# Reading an Antibody Interface on an Acyl Carrier Protein

The target is acyl carrier protein from a Planctomycetota bacterium, possibly one domain of it: MGIPTINQRVTAAIAEEFELDSAQITPDARLIEDLGLDSLDSVDLIAALEREFKVKCPEAEARNLRTVGEIFEFVAQLQPA

The starting design is an antibody Fv, numbered sequentially along each chain: VH: QVQLVQSGAEVKKPGSSVKVSCKASGGLFSIFYISWVRQAPGQGLEWMGWIRVFDSETNYAQKFQGRVIITADESSNTAYMELNSLKSEDTAVYYCAKKDFYDPESDDYTPSSPLAIWGQGTMVTVSS VL: DIVLTQTPLSLPVSLGDQASISCRSSQSLLHSNGNTYLHWYLQKPGQSPKLLIYKVSNRASGVPDRFSGSGSGTDFTLKISRVEAEDLGVYFCSQTLEYYLATFGAGTKLELK

The two are predicted to dock like this:
């Protein structure tokens, strides 16, 4: 299938926003401990996801995300019916 | 590992209400969809509705619209299903269930994943 | 609403038999993304339903290879190559074509003759 997966789109958005190697962005990767993102990066993460998926992300809930896999699941839930 | 543990069995009179709880452990509860499915004795599975925890958006099967209220409390990692105006045909086991958005076949996440994680069920008996 | 019709409703077997259960959908379960969102559950007596097969033919974790699923569009089949005592119970097909909605077939009871 030529349509990018949610994983691919999220990975690309994170890699671009935070200038990370896509190979680092695995489902088990922890945002702070493994990717080096600080507590203030949650605003930039939300903005990147909103831009890529054209959705509104609740900031309070997005700040609870700890791993890339949780971001994948969060974004999947925001997809239109 | 996500686990769902439900409240205990209840006996109710017709016309009353029941509120069943579903406590989650593991995972991040705020990003869950929790579905409720019931099964009358000797019968099949009947989907009742879901809640998206982080914004409390709900969707109810038409049959239950107006009688069912599904809620979630993030502070206790617990979802609730309340069914009002109980009748004898509401006697059933009530399950909460969660989809696992991860699809191992495609190594991707999808909202179309099936309900993979189920609570143990709560028997609700409605009798006079 | 999508209606799933299972046949048979009761399937008596002897241990070691091959079993075959059918599920027919009132409309195609093929999504525009190429996936078909038809799933199978087993509910053993006194237990919660357990996911057995997802997306027609993919076995869930820990499901023995004697279980296989097939089909496309509106017609689907679950096969058990050699029934064991632990396979007895009620089998449900389910669809999730509409992302956040699930519906179920009426169930097929696999029971000893």
């Amino acid at each position: 299938m030529g349509i990018p997966t949610i994983n691919q789109r999220v990975t690309a958005a994170i890699a671009e926003e935070f200038e990370l190697d896509s190979a680092q962005i695995t489902p088990d990767a922890r945002l702070i401990e493994d990717l080096g993102l600080d507590s203030l990066d949650s605003v930039d993460l939300i903005a990147a996801l909103e831009r890529e998926f054209k959705v509104k992300c609740p900031e309070a809930e997005a700040r609870n995300l700890r791993t890339v896999g949780e971001i994948f699941e969060f974004v999947a839930q925001l997809q239109p019916a | 590992q996500v686990q769902l543990v439900q409240s205990g069995a209840e006996v109710k009179k017709p016309g009353s209400s029941v509120k069943v709880s579903c406590k989650a452990s593991g995972g991040l509860f705020s990003i869950f969809y929790i579905s409720w499915v019931r099964q009358a004795p000797g019968q099949g599975l009947e989907w009742m509705g879901w809640i998206r925890v982080f914004d409390s958006e709900t969707n109810y099967a038409q049959k239950f619209q107006g009688r069912v209220i599904i809620t979630a409390d993030e502070s206790s990692n617990t979802a609730y299903m309340e069914l009002n105006s109980l009748k004898s045909e509401d006697t059933a086991v009530y399950y909460c269930a969660k989809k696992d958005f991860y699809d191992p076949e495609s190594d991707d996440y999808t909202p179309s994943s099936p309900l993979a994680i189920w609570g143990q069920g709560t028997m609700v008996t409605v009798s006079s | 609403d999508i209606v799933l019709t299972q046949t048979p409703l009761s399937l008596p077997v002897s241990l070691g038999d091959q079993a075959s259960i059918s599920c027919r959908s009132s409309q195609s379960l093929l999504h525009s993304n190429g996936n078909t969102y038809l799933h199978w559950y087993l509910q053993k007596p006194g237990q919660s339903p357990k996911l057995l097969i997802y997306k027609v033919s993919n076995r869930a974790s820990g499901v023995p290879d004697r279980f296989s699923g097939s089909g496309s569009g509106t017609d689907f089949t679950l096969k058990i190559s050699r029934v064991e005592a632990e396979d007895l119970g009620v089998y449900f097909c389910s669809q999730t074509l509409e992302y956040y909605l699930a519906t179920f077939g009426a169930g097929t009871k696999l029971e000893l003759k």

No laboratory measurement stands behind anything here: the structures are computed, and each effect is called from how well a structure prediction model rates the interface.

## 1. VH I31Q/K98E

Would the VH I31Q/K98E swap, made in the starting design as the first parent sequence, likely compromise the hold of the binder on the target? Yes, the prediction is a severe loss, so neither change is kept.

In the parent sequence, VH Ile31 in CDR-H1 lies against target Leu65, Glu70, Glu73 and Phe74, and its backbone hydrogen-bonds to Gln77. VH Lys98 in CDR-H3 forms a salt bridge with target Glu73. The model cannot place the variant reliably, so its new contacts can't be read. Glu98 would set a negative charge near the target's own Glu73, and that repulsion may be part of the trouble. What Gln31 contributes stays unknown.

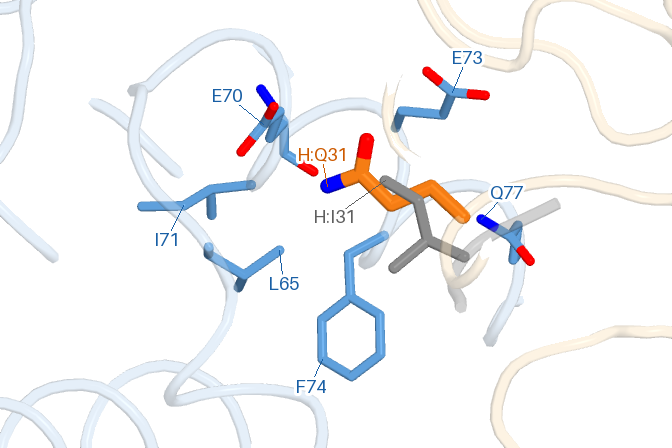
VH I31Q beside target Leu65, Glu70, Ile71, Glu73, Phe74 and Gln77, laid onto the earlier design's pose, with the old side chain gray, the new one orange and the target's residues blue. Throughout, dashed lines are the polar contacts of just the one model drawn; the description keeps to bonds found in a majority of the models.

## 2. VH I31N/F32T

Suppose VH I31N/F32T were introduced into the same parent sequence. What would happen to its binding? It would probably weaken a great deal, according to the model, and the parent sequence stands.

Both residues sit in CDR-H1. Ile31 has the contacts just described, while VH Phe32 only grazes target Glu73 and Gln77. Asn31 is smaller and polar, and Thr32 gives up an aromatic ring. Again the variant has no dependable predicted placement, so the contacts do not show which swap does the damage.

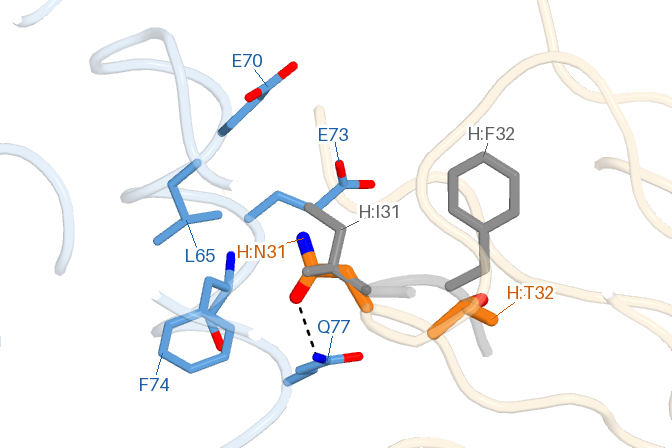
VH I31N/F32T beside target Leu65, Glu70, Glu73, Phe74 and Gln77.

## 3. VH Y33L/VL Y99N

Is binding to the target enhanced by the VH Y33L/VL Y99N variant? Yes, it is predicted to be enhanced, and by a wide margin. Both swaps are carried forward into a new parent sequence.

On the heavy chain, the change looks like a sacrifice. Tyr33 in CDR-H1 lies against target Gln77 and hydrogen-bonds to its backbone; Leu33 keeps only a slight touch. On the light chain, Tyr99 in CDR-L3 rests on target Pro80, whereas Asn99 hydrogen-bonds to the backbone of Gln79 and Pro80 and sits against Ala81. Nearby, VH Arg52 and VL Tyr100 now press against Gln77. Asn's polar side chain probably suits the backbone of this target tail, though the pair was tested together and neither swap can claim the gain.

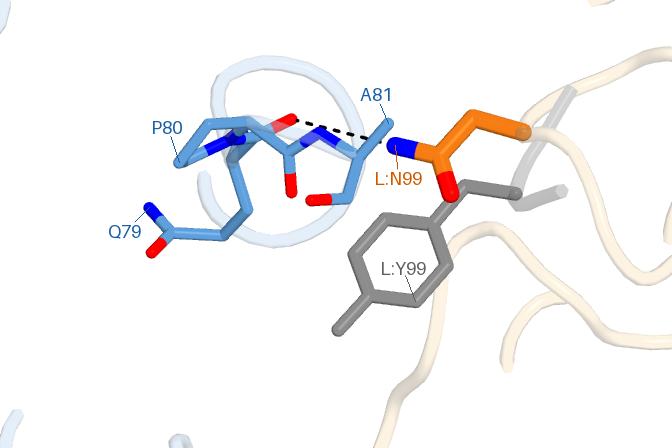
VL Y99N beside target Gln79, Pro80 and Ala81.

## 4. VH I31K/R52Y

Would VH I31K/R52Y likely compromise the hold of the new parent sequence on the target? Yes, severely, by the model's reckoning, and both swaps are dropped.

Ile31 still has its contacts with Leu65, Glu70, Glu73, Phe74 and Gln77. VH Arg52, in CDR-H2, lies against target Gln77 and hydrogen-bonds to its backbone. A Lys at 31 might seem attractive so close to Glu70 and Glu73, yet the variant cannot be placed with any assurance. Tyr52 is uncharged and shaped quite differently from Arg, so it may be a poor stand-in beside Gln77, but Lys31 could be equally to blame.

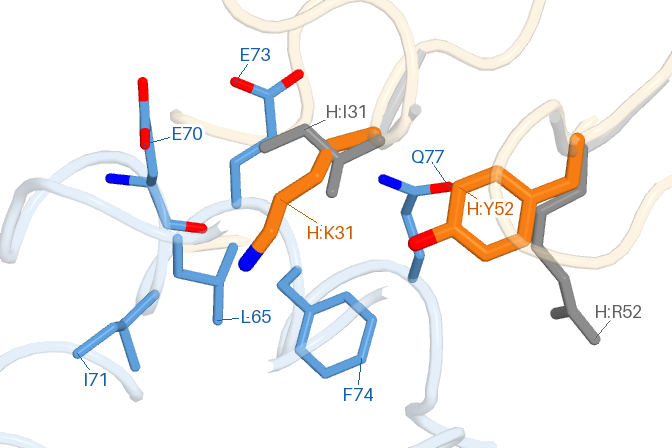
VH I31K/R52Y beside target Leu65, Glu70, Ile71, Glu73, Phe74 and Gln77, laid onto the earlier design's pose.

## 5. VH I31L/D108L

Suppose VH I31L/D108L were introduced into the binder. What would happen to its binding? It would probably weaken, in a plain but not drastic way, and the parent sequence is unchanged.

Leu31 reproduces every listed contact of Ile31, including the backbone hydrogen bond to target Gln77. Position 108, in CDR-H3, is another matter. Asp108 touches target Thr5 and its side chain hydrogen-bonds to the backbone of Ile6 and Asn7. Leu108 still rests on Thr5 and Asn7, but a hydrocarbon side chain cannot make those hydrogen bonds, which likely explains some of the loss. Elsewhere, VH Leu28 leaves Leu65, VH Tyr109 leaves Asn7, and VL Asn99 loses its bond to the Pro80 backbone.

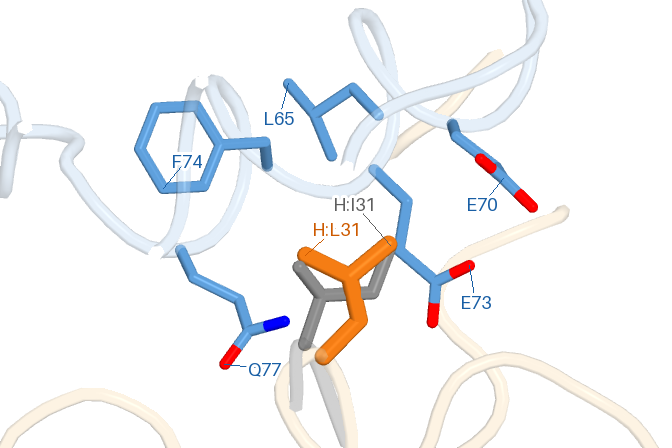
VH I31L beside target Leu65, Glu70, Glu73, Phe74 and Gln77.

## 6. VH K99Q/Y109F

Is binding to the target enhanced by the VH K99Q/Y109F variant? No, it is predicted to be greatly diminished, so the parent sequence stays in place.

Both positions belong to CDR-H3. Lys99 only brushes target Glu73, while Tyr109 nestles against Asn7, Phe72 and Glu73. Gln99 removes a positive charge; Phe109 keeps the ring and removes just the hydroxyl. These look like modest changes, and the contacts don't explain so large a drop. The model offers no reliable placement of the variant to examine.

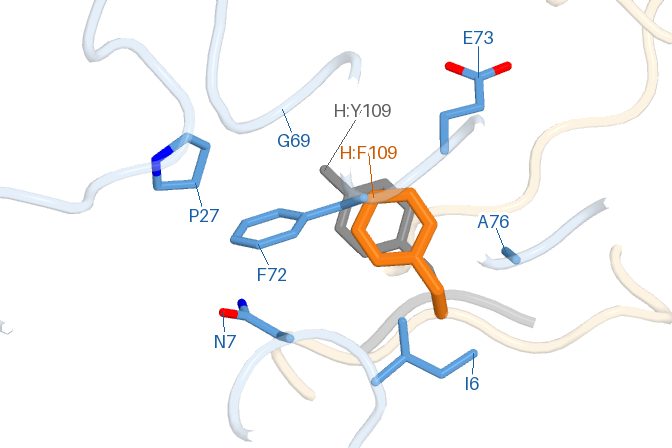
VH Y109F beside target Ile6, Asn7, Pro27, Gly69, Phe72, Glu73 and Ala76.

## 7. VH F54S/F101I

Would VH F54S/F101I likely compromise the hold of the binder on the target? Yes, a clear weakening is predicted, and neither swap is adopted.

VH Phe54 in CDR-H2 covers target Pro58, Glu61, Phe74, Gln77 and Leu78. Ser54 keeps only Glu61. In CDR-H3, Phe101 touches Glu73, Ala76 and Gln77, and Ile101 lets go of Ala76. Two hydrogen bonds appear in return, from the VH Leu33 backbone to Gln77 and from VL Tyr100 to the Gln79 backbone. They evidently don't compensate, perhaps because Ser is too small and polar to cover the greasy patch around Phe74 and Leu78.

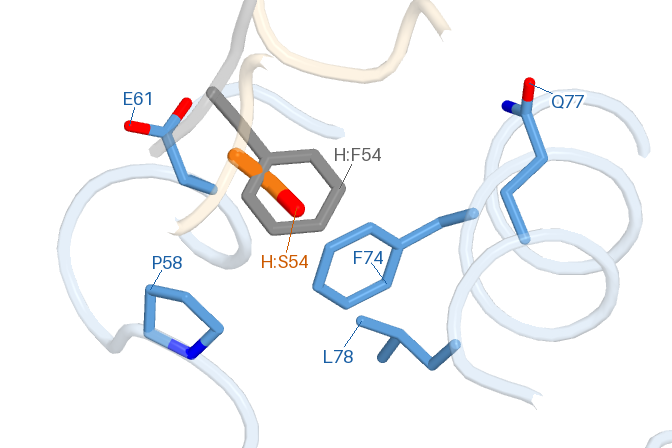
VH F54S beside target Pro58, Glu61, Phe74, Gln77 and Leu78.

## 8. VH S30P/I31V

Suppose VH S30P/I31V were introduced into the binder. What would happen to its binding? It would probably weaken sharply in the model's view, and the parent sequence remains.

These neighbors lie in CDR-H1. Ser30 makes slight contact with target Glu61 and Asn64; Pro30 settles against Glu61. Val31 retains only Phe74, losing Leu65, Glu70, Glu73 and the backbone hydrogen bond to Gln77. VL Tyr100 picks up a hydrogen bond to the Gln79 backbone and a contact with Ala81, without rescuing the design. Val is a little shorter than Ile and may simply reach less of the target, though Pro30 could also be disturbing the loop.

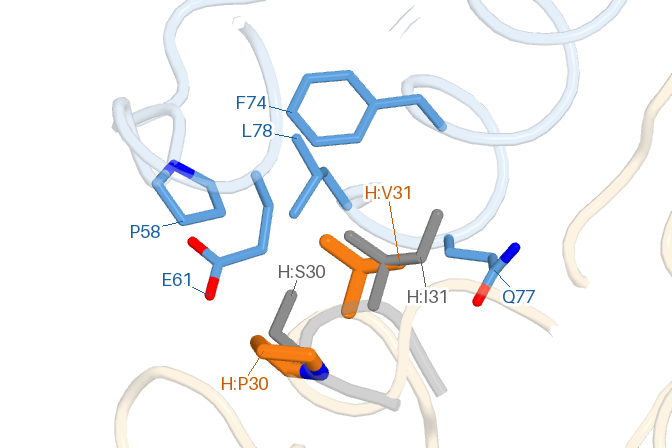
VH S30P/I31V beside target Pro58, Glu61, Phe74, Gln77 and Leu78, with the old binder laid onto the new pose.

## 9. VH R52Q/VL N99A

Is binding to the target enhanced by the VH R52Q/VL N99A variant? No, the computed effect is a large loss, and both residues stay as they were.

Gln52 only skims target Gln77, where Arg52 had a firm contact and a hydrogen bond to the backbone. Ala99 still sits against Ala81 but loses the hydrogen bonds to the backbone of Gln79 and Pro80, since its side chain has no polar group to offer. Losing polar anchors on both chains at once plausibly accounts for the drop, although the two contributions can't be separated.

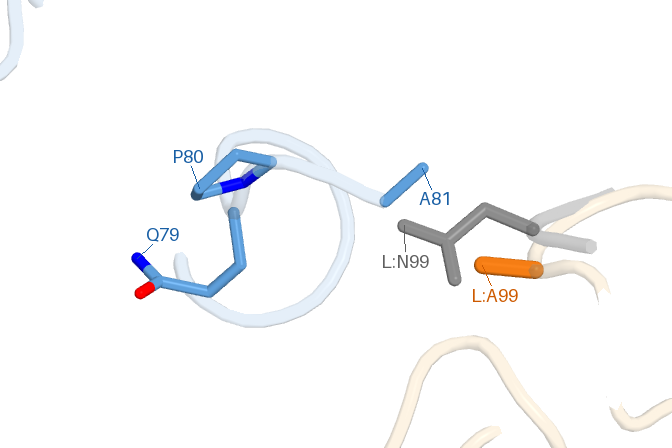
VL N99A beside target Gln79, Pro80 and Ala81.

## 10. VH T110M/VL N99F

Would VH T110M/VL N99F likely compromise the hold of the binder on the target? Yes, it is expected to loosen it plainly, and the parent sequence goes on unchanged.

VH Thr110, in CDR-H3, has only a faint contact with target Ala76, and Met110 does no better. VL Phe99 stays against Ala81 but gives up Asn99's hydrogen bonds to the Gln79 and Pro80 backbone. Phe's nonpolar side chain cannot replace them, a likely part of the cost. VH Tyr109 also loses Asn7, and VL Tyr100 loses its packing against Gln77.

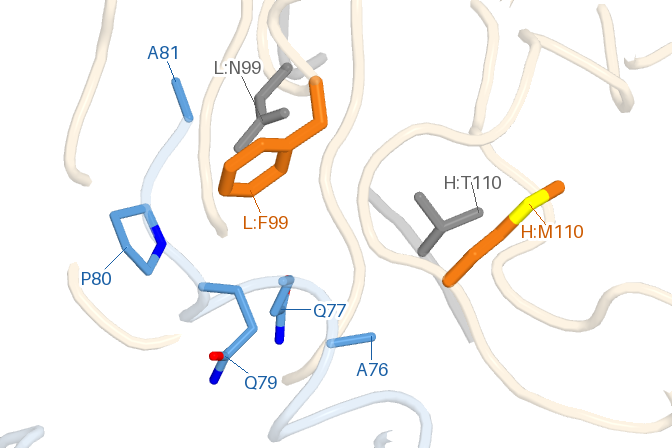
VH T110M/VL N99F beside target Ala76, Gln77, Gln79, Pro80 and Ala81.

## 11. VH I31H/VL Y100N

Suppose VH I31H/VL Y100N were introduced into the binder. What would happen to its binding? It would probably weaken heavily, the model suggests, so neither swap is retained.

His31 keeps target Leu65 and Phe74 but loses Glu70, Glu73 and the backbone hydrogen bond to Gln77. In CDR-L3, Tyr100 lies on Gln77 and hydrogen-bonds to its backbone, while Asn100 has no lasting contact with the target, perhaps because it is much smaller. VH Leu28 also slips away from Leu65 and Glu70. With losses on both chains, the blame can't be divided.

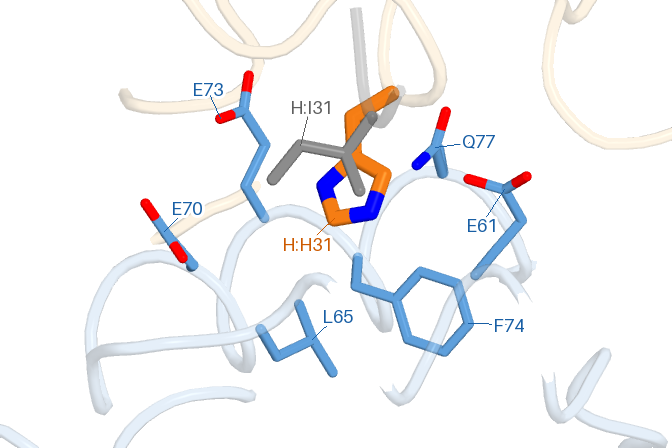
VH I31H beside target Glu61, Leu65, Glu70, Glu73, Phe74 and Gln77.

## 12. VH R52F/P111R

Is binding to the target enhanced by the VH R52F/P111R variant? No, it is predicted to be strongly diminished, and the parent sequence holds its place.

Arg52 again gives up its contact and hydrogen bond at target Gln77, this time to a Phe whose side chain cannot hydrogen-bond, a plausible source of trouble. VH Pro111, in CDR-H3, has only a light touch on Ala76, and Arg111 adds length and positive charge there. The variant has no trustworthy modelled position, so the part played by Arg111 is unclear.

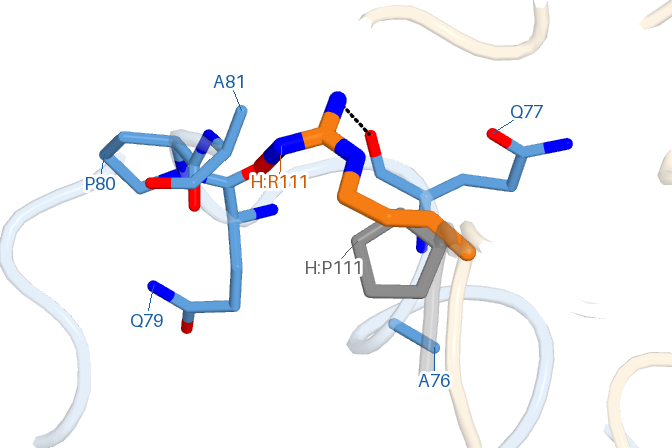
VH P111R beside target Ala76, Gln77, Gln79, Pro80 and Ala81.

## 13. VH I31N/D100S

Would VH I31N/D100S likely compromise the hold of the binder on the target? Unlikely; the hold is predicted to tighten, by a clear margin. Both swaps enter the new parent sequence.

Asn31 leaves target Leu65 and Glu73 but stays against Phe74. Its backbone hydrogen-bonds to Glu61 and Gln77, and its side chain to the backbone of Glu70. Next door, VH Ser30 gains a hydrogen bond to Asn64. Asn's small polar side chain probably trades greasy contact for hydrogen bonds well here. In CDR-H3, neither Asp100 nor Ser100 has a steady target contact, so any share it has in the gain is hidden. The same I31N fared badly alongside F32T in the starting design, so its value may depend on its surroundings.

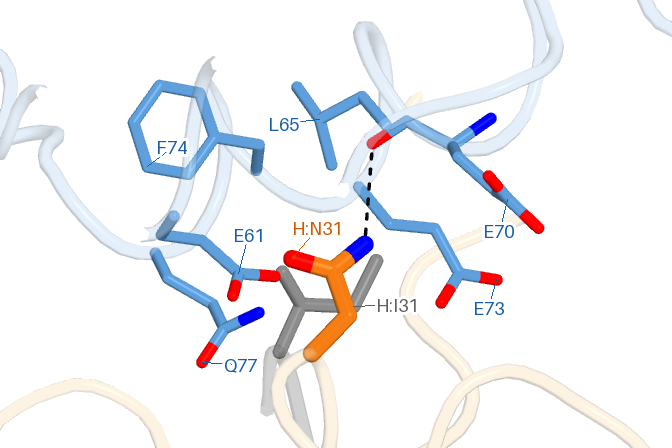
VH I31N beside target Glu61, Leu65, Glu70, Glu73, Phe74 and Gln77.

## 14. VH F54I/VL Y100W

Suppose VH F54I/VL Y100W were introduced into this newest parent sequence. What would happen to its binding? It would probably weaken severely, by prediction, and both swaps are set aside.

Ile54 keeps target Glu61, Gln77 and Leu78 but loses Pro58 and Phe74, perhaps because it is smaller than Phe and has no ring. Trp100 stays on Gln77 and adds Ala81, yet drops the hydrogen bond to the Gln77 backbone. Hydrogen bonds to Glu61 from VH Ser30 and from the Asn31 backbone vanish too. Either swap could be responsible.

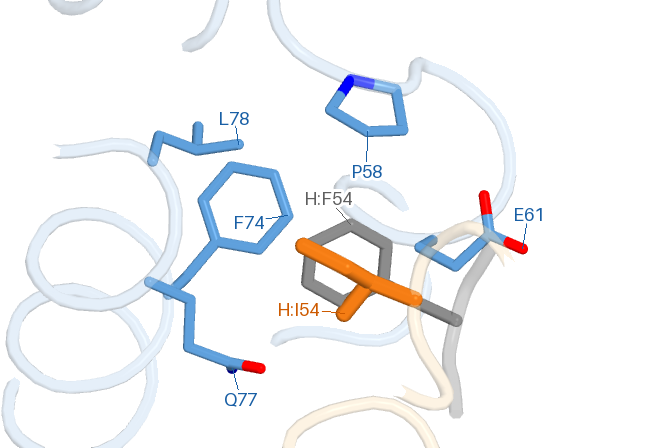
VH F54I beside target Pro58, Glu61, Phe74, Gln77 and Leu78.

## 15. VH K98H/T110L

Is binding to the target enhanced by the VH K98H/T110L variant? No, a large reduction is predicted, and the parent sequence is kept.

In this parent, Lys98 only lightly meets target Glu73, and His98 actually gains a hydrogen bond to it. Leu110 loses Thr110's faint contact with Ala76. Farther off, the Asn31 backbone lets go of Glu61 and VH Phe101 leaves Glu73. Those losses point the right way, but they don't fully explain the size of the drop.

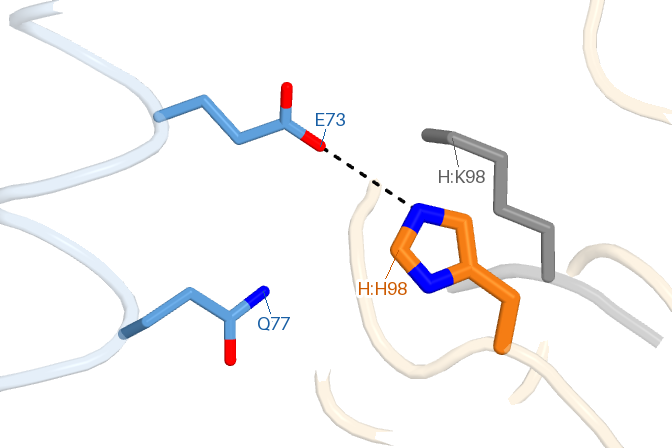
VH K98H beside target Glu73 and Gln77.

## The final design

The best design overall is the one carrying VH I31N/Y33L/D100S and VL Y99N, predicted to be far better than the start: VH: QVQLVQSGAEVKKPGSSVKVSCKASGGLFSNFLISWVRQAPGQGLEWMGWIRVFDSETNYAQKFQGRVIITADESSNTAYMELNSLKSEDTAVYYCAKKSFYDPESDDYTPSSPLAIWGQGTMVTVSS VL: DIVLTQTPLSLPVSLGDQASISCRSSQSLLHSNGNTYLHWYLQKPGQSPKLLIYKVSNRASGVPDRFSGSGSGTDFTLKISRVEAEDLGVYFCSQTLENYLATFGAGTKLELK

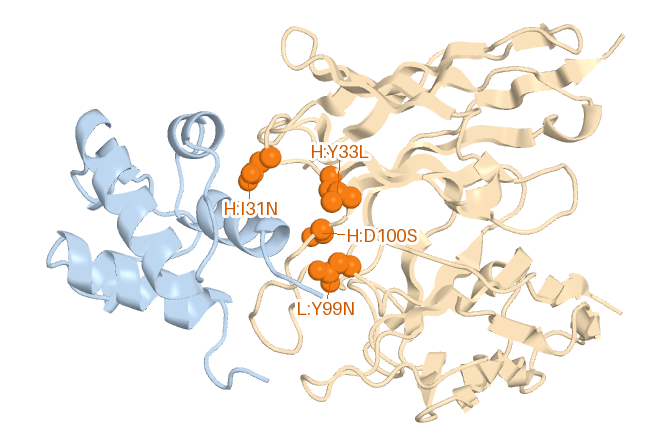
The whole final complex, with the target pale blue, the binder pale orange, and the side chains that differ from the start shown as orange spheres.

## What this target wants from a binder

The predictions favor a binder that combines aromatic cover with hydrogen bonds to the target's backbone. VH Phe54 should stay large and aromatic over Pro58, Phe74 and Leu78; Ser and Ile both cover less, and both appear in weaker designs. VH Phe101 and Tyr109 are also best left alone, though their swaps were never tested singly.

Around Gln77, the predictions favor Arg at VH 52 and Tyr at VL 100. Tyr, Gln and Phe at 52, and Asn and Trp at 100, all come with large losses, always beside a second swap. At the target's tail, a polar Asn at VL 99 looks better than Ala or Phe, which lose its hydrogen bonds. VH Asp108 plays a similar role at Ile6 and Asn7, so a greasy replacement is best avoided.

VH 31 is the subtle position. Asn is favored in the final setting, but not beside Thr32, and Gln, Lys, Leu, Val and His all appear in weaker designs. Near Glu73, keeping Lys at VH 98 is the safer choice, and a negative charge there is a poor bet. Since every design changed two residues at once, these remain leanings for single positions, not proofs.